Side-chain substitutions in a nanobody modelled against a DUF3887 domain-containing protein

The site on this DUF3887 domain-containing protein from Mycobacteriaceae poses a problem of mixed chemistry. Its helical surface interleaves aliphatic and aromatic side chains with glutamine and serine, and beside it lie a β-strand and an arginine-bearing loop. A binder must cover the nonpolar patches without stranding the polar groups among them.

Target sequence: MLPDQVALATLDEIVRGDYPAAAADFNPTMQSLLPTQALQQSWDLYQQVFGAYQSHGVPENIQRGDVTVVNVPLQMTRRPGQFRLSVQPDGTVASLTFLKEGVPVP

Starting nanobody (VHH) sequence: DVQLVESGGGLVQPGGSLRLSCAASESIFRFPIMAWYRQGPGEQRELVAVISPTLGTLYADSVKGRFTISRDNAKNMVYLLMSNLRPEDTAVYYCNRNGKPPWGQGTQVTVSS

Predicted structure:
């Protein structure tokens, strides 16, 4: 699956509340650091700050060595945000963040 | 089974600063999300700041640019540095890991001229 397809599928699963599905492609380190309960908490807290999810924009892919960083703009009811996912060459997810608008890729 | 104890509150003039501390009874390394909440007189408890690997640091609009959350896993501490305090910041402040009971006693911050 292409990196932006991984990111959009993961976002859809989070939005639907299917956190086990959203975590299915996490690499082993990510599975240990971000169990599904913690992923759910992160999304809930993000929405407390940014408001309820409304829609997403067009993904942007940024190559960082072997890893593809996918930025997905988020429209939320209070202010816009970003969903950021790093995809390894084997198709697994190495990082996942919910960010404010305008945070640059390191 | 983690006990969280808030401290560092007090009476301060507008424009002043305070640093709140949250001490954990055991390692907080296992809890990736830590947050500060506050409850003002006659108000509902509200989220103030969050720190986590997935969120970085996030702040409520009312405190953005004035408050800084941080954590020290080696010392089992979470901090809230509050600057440029306003009367509207008067509240009991709580640290918590999931936004649900049990809550600690909190620490009172009072900002008055």
């Amino acid at each position: 699956m292409l990196p932006d397809q991984v990111a959009l599928a993961t976002l859809d699963e989070i939005v639907r509340g299917d956190y086990p599905a959203a975590a299915a492609d996490f690499n082993p380190t990510m599975q240990s650091l971000l169990p599904t309960q913690a992923l759910q908490q992160s999304w809930d807290l993000y929405q407390q700050v940014f408001g309820a999810y409304q829609s997403h924009g067009v993904p942007e892919n940024i190559q960082r060595g072997d890893v593809t960083v996918v930025n997905v703009p988020l429209q939320m009811t209070r202010r816009p945000g970003q969903f950021r996912l790093s995809v390894q060459p084997d198709g697994t997810v190495a990082s996942l963040t919910f960010l404010k608008e305008g945070v640059p890729v390191p | 089974d983690v006990q969280l104890v808030e401290s560092g509150g007090g009476l301060v003039q507008p424009g002043g600063s305070l640093r709140l501390s949250c001490a954990a009874s055991e390692s907080i390394f296992r809890f990736p999300i830590m947050a500060w909440y506050r409850q003002g007189p006659g108000e509902q408890r509200e989220l103030v700041a969050v720190i986590s690997p997935t969120l970085g640091t996030l702040y409520a609009d009312s405190v953005k640019g004035r408050f800084t959350i941080s954590r020290d896993n080696a010392k089992n501490m979470v901090y809230l540095l509050m600057s440029n305090l306003r009367p509207e910041d008067t509240a009991v402040y709580y640290c918590n890991r999931n936004g649900k009971p049990p809550w600690g006693q909190g620490t009172q911050v009072t900002v008055s001229s």

All structures and effects described here came from computation, and none was measured experimentally. Residues are numbered sequentially along each chain, not by an antibody scheme. Each mutant was built on, and compared with, the running best, initially the starting design.

The first mutant, L58Y, altered a CDR2 leucine that lay against Tyr46 and Phe50 of the target. Our calculations indicated that it strongly disfavored complex formation. No reliable binding geometry emerged, perhaps because a rigid aromatic ring could not settle against these target rings as the smaller leucine had.

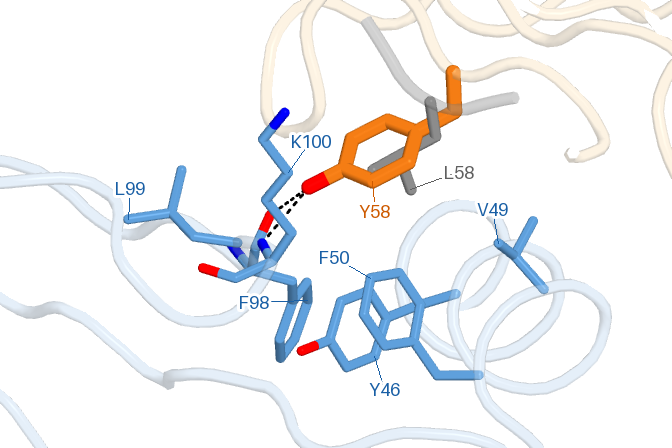
L58Y near target Tyr46, Val49 and Phe50, with the old side chain in gray, the new one in orange and target residues in blue. Only one of the repeated predictions is pictured each time, with dashes for its possible hydrogen bonds; the discussion ignores those that don't recur across predictions.

L55Y replaced another CDR2 leucine, which nestled among target Ser42, Leu45, Tyr46 and Phe98. Set against the running best, this variant was predicted to be a much weaker binder. Its placement was uncertain, and a site bounded by both helix and strand may have left little room for tyrosine.

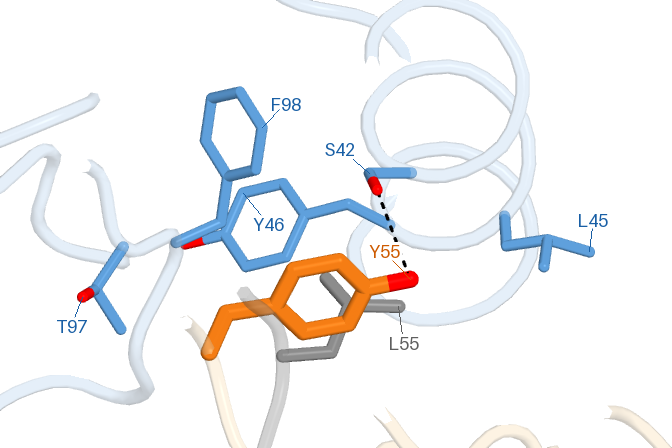
L55Y with target Ser42, Leu45, Tyr46 and Phe98.

In CDR1, I33Y changed an isoleucine that rested on Ala38, Gln41 and Ser42 of the target. The expected effect on affinity was severely detrimental. The complex could not be modelled with confidence; plausibly, the longer side chain held the loop away from the helix.

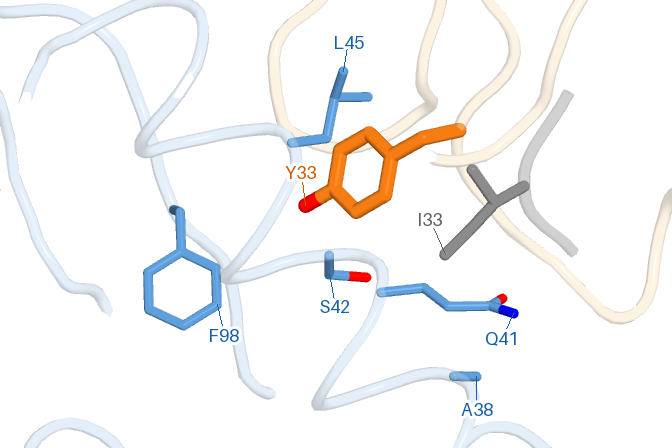
I33Y with target Ala38, Gln41 and Ser42.

P53E exchanged a CDR2 proline that only grazed target Thr97. With this substitution, the nanobody likely ranked below the running best as a binder. No dependable contacts could be assigned. Glutamate both releases proline's backbone constraint and brings a charge that is costly to shield from water, and either might have mattered.

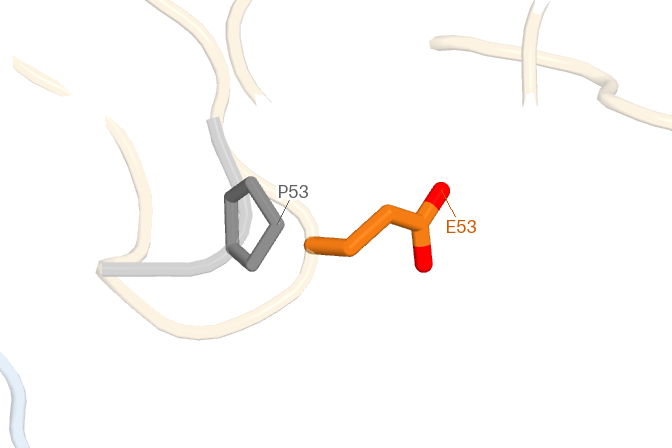
P53E, with no target residue near enough to be drawn.

V50I added a methylene group to a CDR2 valine in contact with target Leu45. The variant's predicted affinity was lower than that of the running best. Its orientation on the target was poorly defined, suggesting that even a small gain in volume was hard to accommodate here.

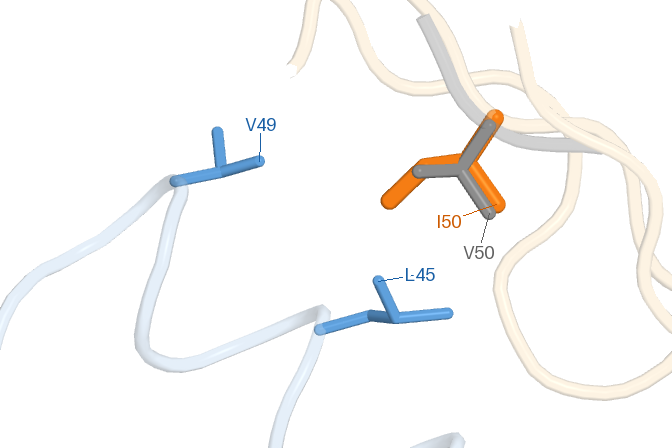
V50I with target Leu45 and Val49.

N98Y affected a CDR3 asparagine that made marginal contact with target Gln41. In the models, association seemed to deteriorate sharply, and no credible arrangement was found. The ring may have crowded the helix or disturbed CDR3, where the adjacent Arg97 formed a backbone hydrogen bond to target Gln41.

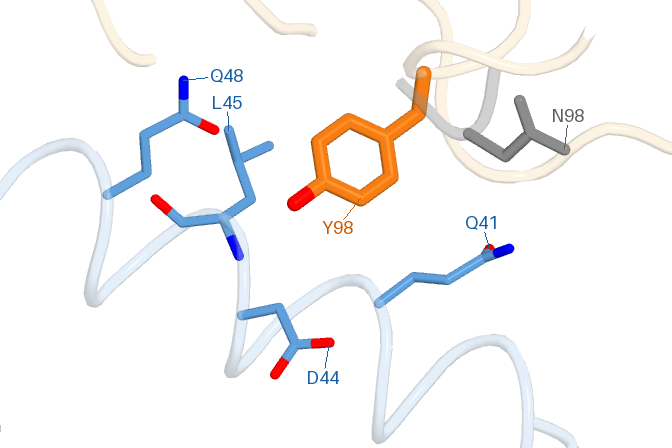
N98Y with target Gln41, Asp44, Leu45 and Gln48.

V50L/P53E changed both the valine against target Leu45 and the proline beside target Thr97. Our calculations indicated that the pair strongly disfavored complex formation, leaving the binding mode unresolved. The loss exceeded that from P53E alone, which suggested that leucine, like isoleucine, fitted binder position 50 poorly, although V50L was not examined by itself.

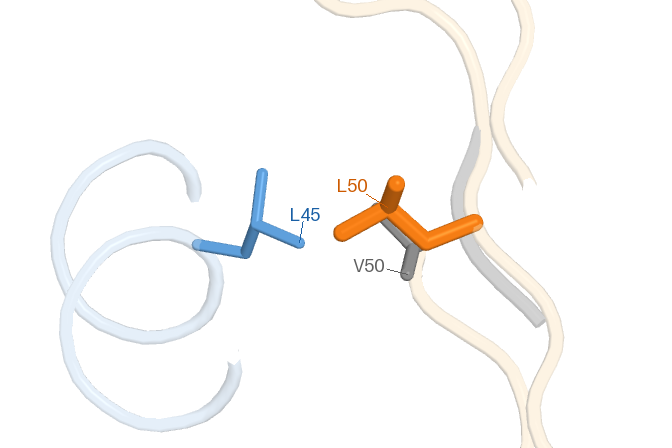
V50L laid onto the earlier design's pose, with target Leu45.

G99P/P101A altered two CDR3 residues, neither in persistent contact with the target. Set against the running best, this variant was predicted to be a stronger binder, and both substitutions were carried forward. Pro99 brushed target Gln41, while Ala101 made no lasting contact. Moving the proline may have held the loop in a more suitable shape, but the two contributions could not be separated.

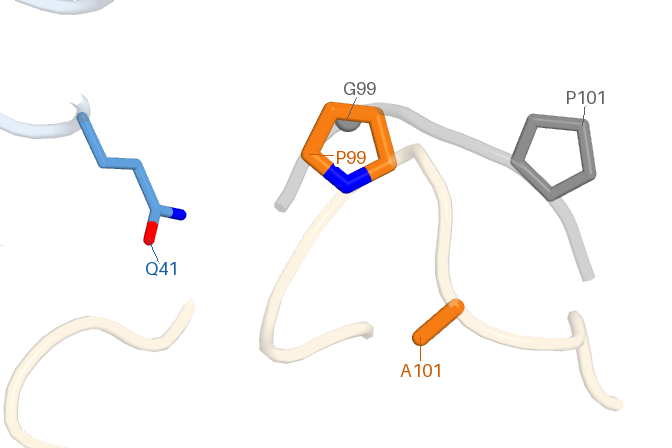
G99P/P101A with target Gln41.

L58F replaced the leucine that, in the new running best, touched target Tyr46, Val49 and Phe50. The computed effect on affinity was highly detrimental, and the nanobody could not be placed reliably. Since phenylalanine lacks tyrosine's hydroxyl, the ring itself was the probable difficulty in both cases.

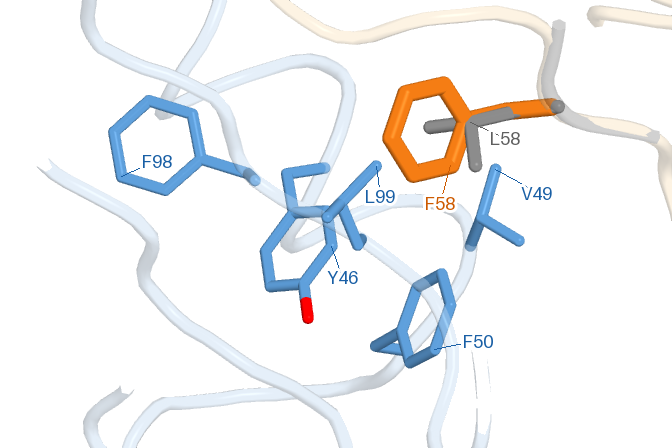
L58F laid onto the earlier design's pose, with target Tyr46, Val49 and Phe50.

I33F/N98S changed the isoleucine against target Ala38, Gln41 and Ser42, together with the asparagine that skimmed target Gln37 and Gln41. With this pair, the nanobody likely ranked far below the running best as a binder. Its contacts were indeterminate. Aromatic bulk at binder position 33 would fit the I33Y result, but this mutant could not apportion the loss.

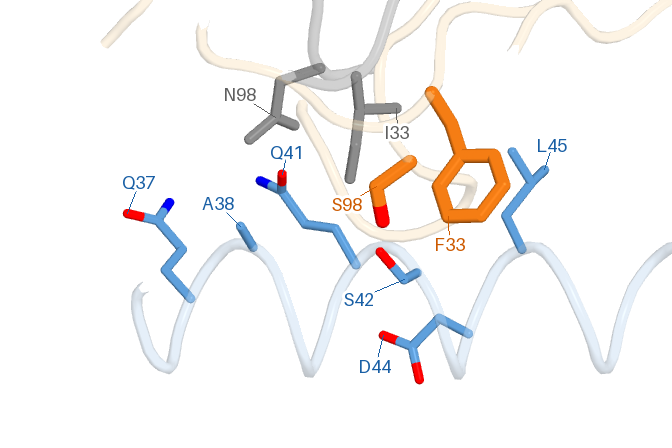
I33F/N98S with target Gln37, Ala38, Gln41 and Ser42.

T54A shortened a CDR2 threonine that contacted target Leu34 and Leu96, hydrogen-bonded to target Ser42, and made a backbone-to-backbone hydrogen bond with target Phe98. The variant's predicted affinity was higher, and it became the running best. Ala54 gave up the Ser42 bond and the Leu96 contact, but retained Leu34 and the backbone bond, and now also lay against Phe98. A methyl group may have let the loop sit more comfortably along the strand, outweighing the lost polar interaction.

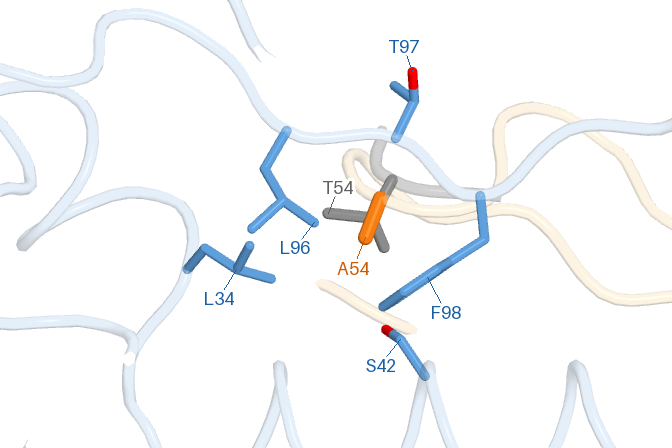
T54A with target Leu34, Ser42, Leu96 and Phe98.

L58F was then introduced into the Ala54 background, where the leucine met target Val49 and Phe50. Modelled association seemed to deteriorate greatly, again without a well-defined complex. The change at binder position 54 had apparently made no room for a ring here.

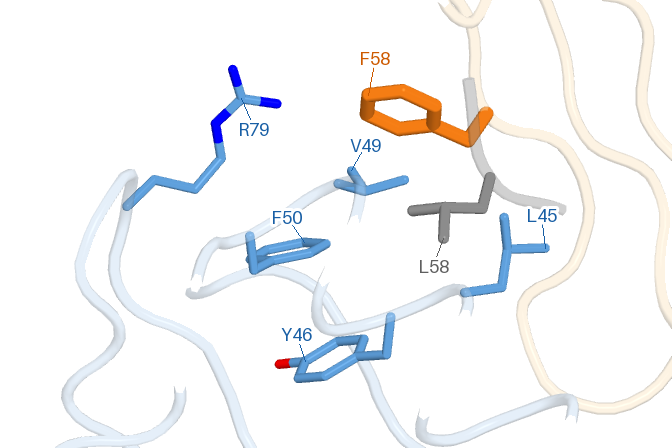
L58F with target Tyr46, Val49 and Phe50.

I33F was made singly, at the isoleucine still seated on target Ala38, Gln41 and Ser42. Our calculations indicated that it strongly disfavored complex formation, and no trustworthy geometry resulted. Phenylalanine thus sufficed for a large loss without N98S, supporting the inference that this stretch of helix suited a compact aliphatic group.

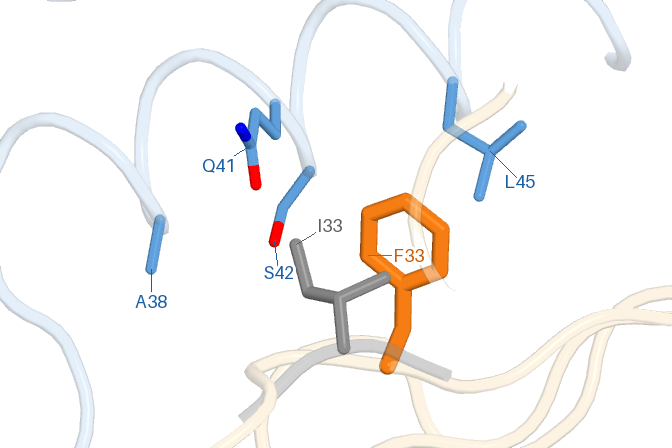
I33F with target Ala38, Gln41, Ser42 and Leu45.

L55Y was revisited in the current background, where the leucine retained its contacts with target Ser42, Leu45, Tyr46 and Phe98. The variant was predicted to be a far weaker binder than the running best. Its position remained unsettled, so trimming the neighboring threonine had seemingly not opened this site to tyrosine.

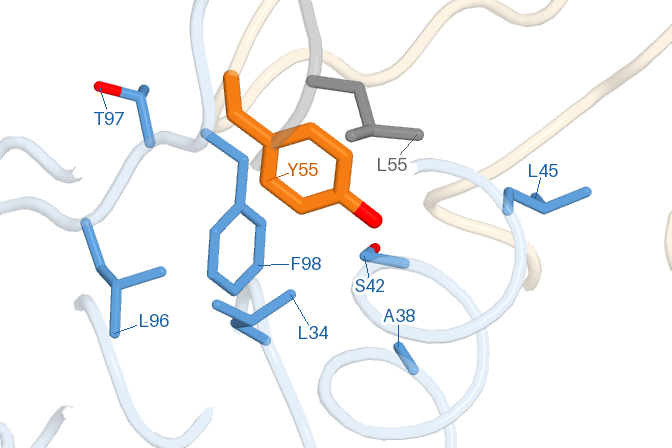
L55Y laid onto the earlier design's pose, with target Ser42, Leu45 and Phe98.

L55H put a smaller, more polar ring in place of the same leucine, amid the same target residues. The expected effect on affinity was severely detrimental, with no convincing bound arrangement. Histidine and tyrosine are both flat and carry polar atoms, so shape or polarity, and not size alone, may have conflicted with this largely hydrophobic site.

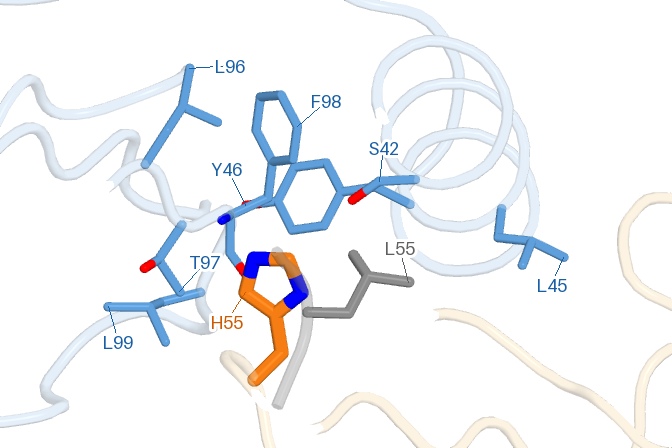
L55H with target Ser42, Leu45, Tyr46 and Phe98.

F29S removed a CDR1 aromatic ring that had no sustained contact with the target. With this substitution, the nanobody likely ranked above the running best as a binder, and Ser29 was retained. The serine made no sustained contact either, so the interface did not explain the gain; an indirect effect on CDR1 conformation was one possibility.

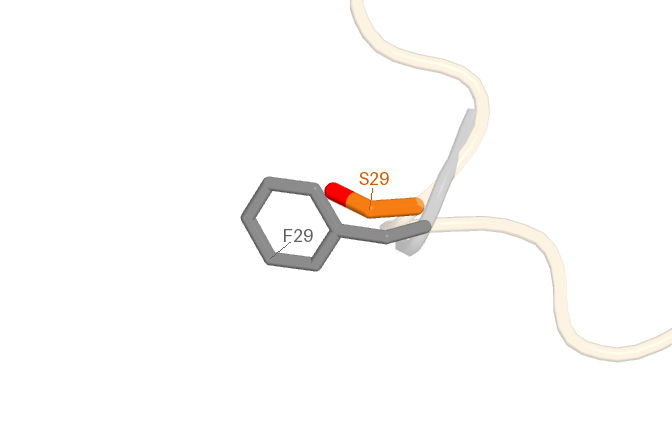
F29S, with no target residue within drawing range.

P53V replaced the proline that now lightly touched target Leu33, Leu96 and Thr97. The variant's predicted affinity was about the same as that of the running best, which kept its proline. Valine made the same glancing contacts. The proline ring therefore seemed dispensable, and the earlier loss with glutamate more probably reflected charge or length near these mostly nonpolar residues.

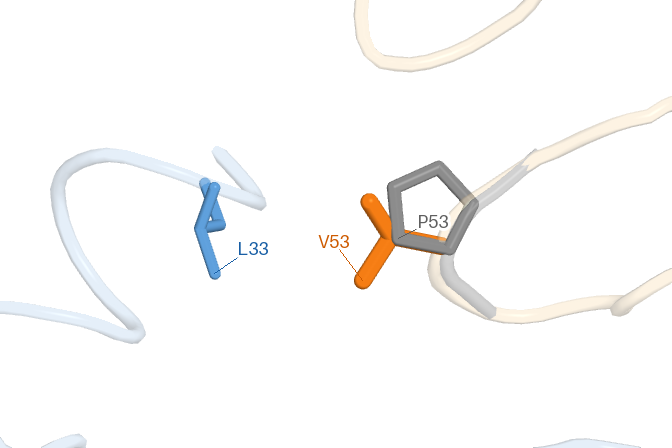
P53V with target Leu33.

S52A removed the hydroxyl from a CDR2 serine at the fringe of target Ser42. Modelled association seemed to improve, and this mutant became the running best. Ala52 still touched Ser42 only lightly. Elsewhere, binder Leu58 regained contact with target Tyr46, while binder Pro32 and Val50 lost theirs with target Ala38 and Leu45, respectively. The benefit may therefore have come from a small reseating of the nanobody.

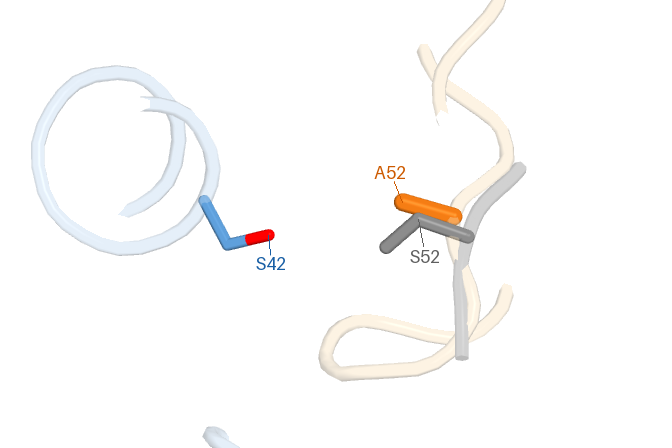
S52A with target Ser42.

T57Q lengthened a CDR2 residue that had no regular contact with the target. Our calculations indicated that it was roughly neutral toward complex formation, and it was not carried forward. Glutamine likewise stayed clear of the target, as might be expected of a polar side chain facing solvent.

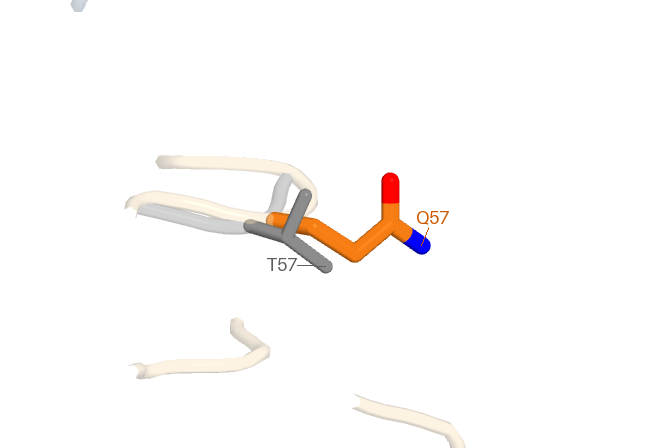
T57Q, with no target residue close enough to be shown.

The best design overall was F29S/S52A/T54A/G99P/P101A. It was predicted to bind far better than the starting nanobody, and its interface was modelled with confidence.

Final sequence: DVQLVESGGGLVQPGGSLRLSCAASESISRFPIMAWYRQGPGEQRELVAVIAPALGTLYADSVKGRFTISRDNAKNMVYLLMSNLRPEDTAVYYCNRNPKAPWGQGTQVTVSS

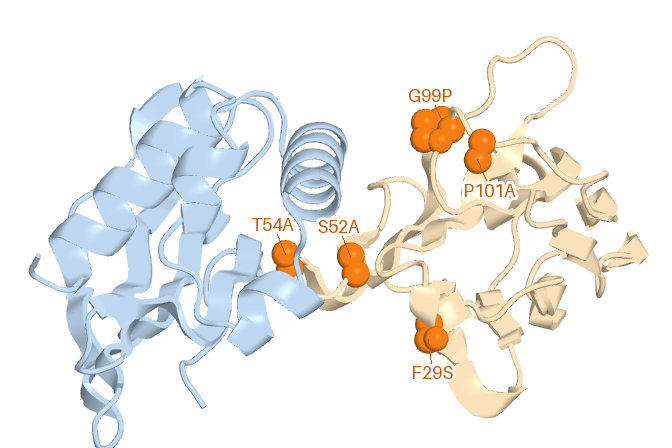
The whole final complex, with the target in pale blue, the binder in pale orange and side chains that differ from the start as orange spheres.

For this target, the predictions favored an interface carried by compact aliphatic side chains. Binder Leu55 lay among target Ser42, Leu45, Tyr46 and Phe98, binder Leu58 against target Tyr46 and Phe50, and binder Ile33 against target Ala38 and Gln41. Framework Leu47 also covered target Leu45. Along the strand, alanine was preferred at binder position 54, where it met target Leu34 and Phe98 and preserved the backbone hydrogen bond to Phe98. Beside it, position 53, facing target Leu33, accepted proline or valine, and position 52 favored alanine over serine.

Binder Arg97 kept its backbone hydrogen bond to target Gln41, and framework Asp61 its salt bridge with target Arg79, although the like charge of binder Lys64 lay close to that arginine. These positions were not varied, so their importance remained untested. Away from the main contacts, the predictions favored Ser29 and the Pro99/Ala101 pair in the binder, and were indifferent between threonine and glutamine at position 57. They argued against aromatic rings at binder positions 33, 55 and 58, tyrosine at 98, glutamate at 53 and enlargement of Val50. In general, they favored keeping the aliphatic contacts intact and trimming the small hydroxyl-bearing side chains at 52 and 54 over adding bulk to the interface.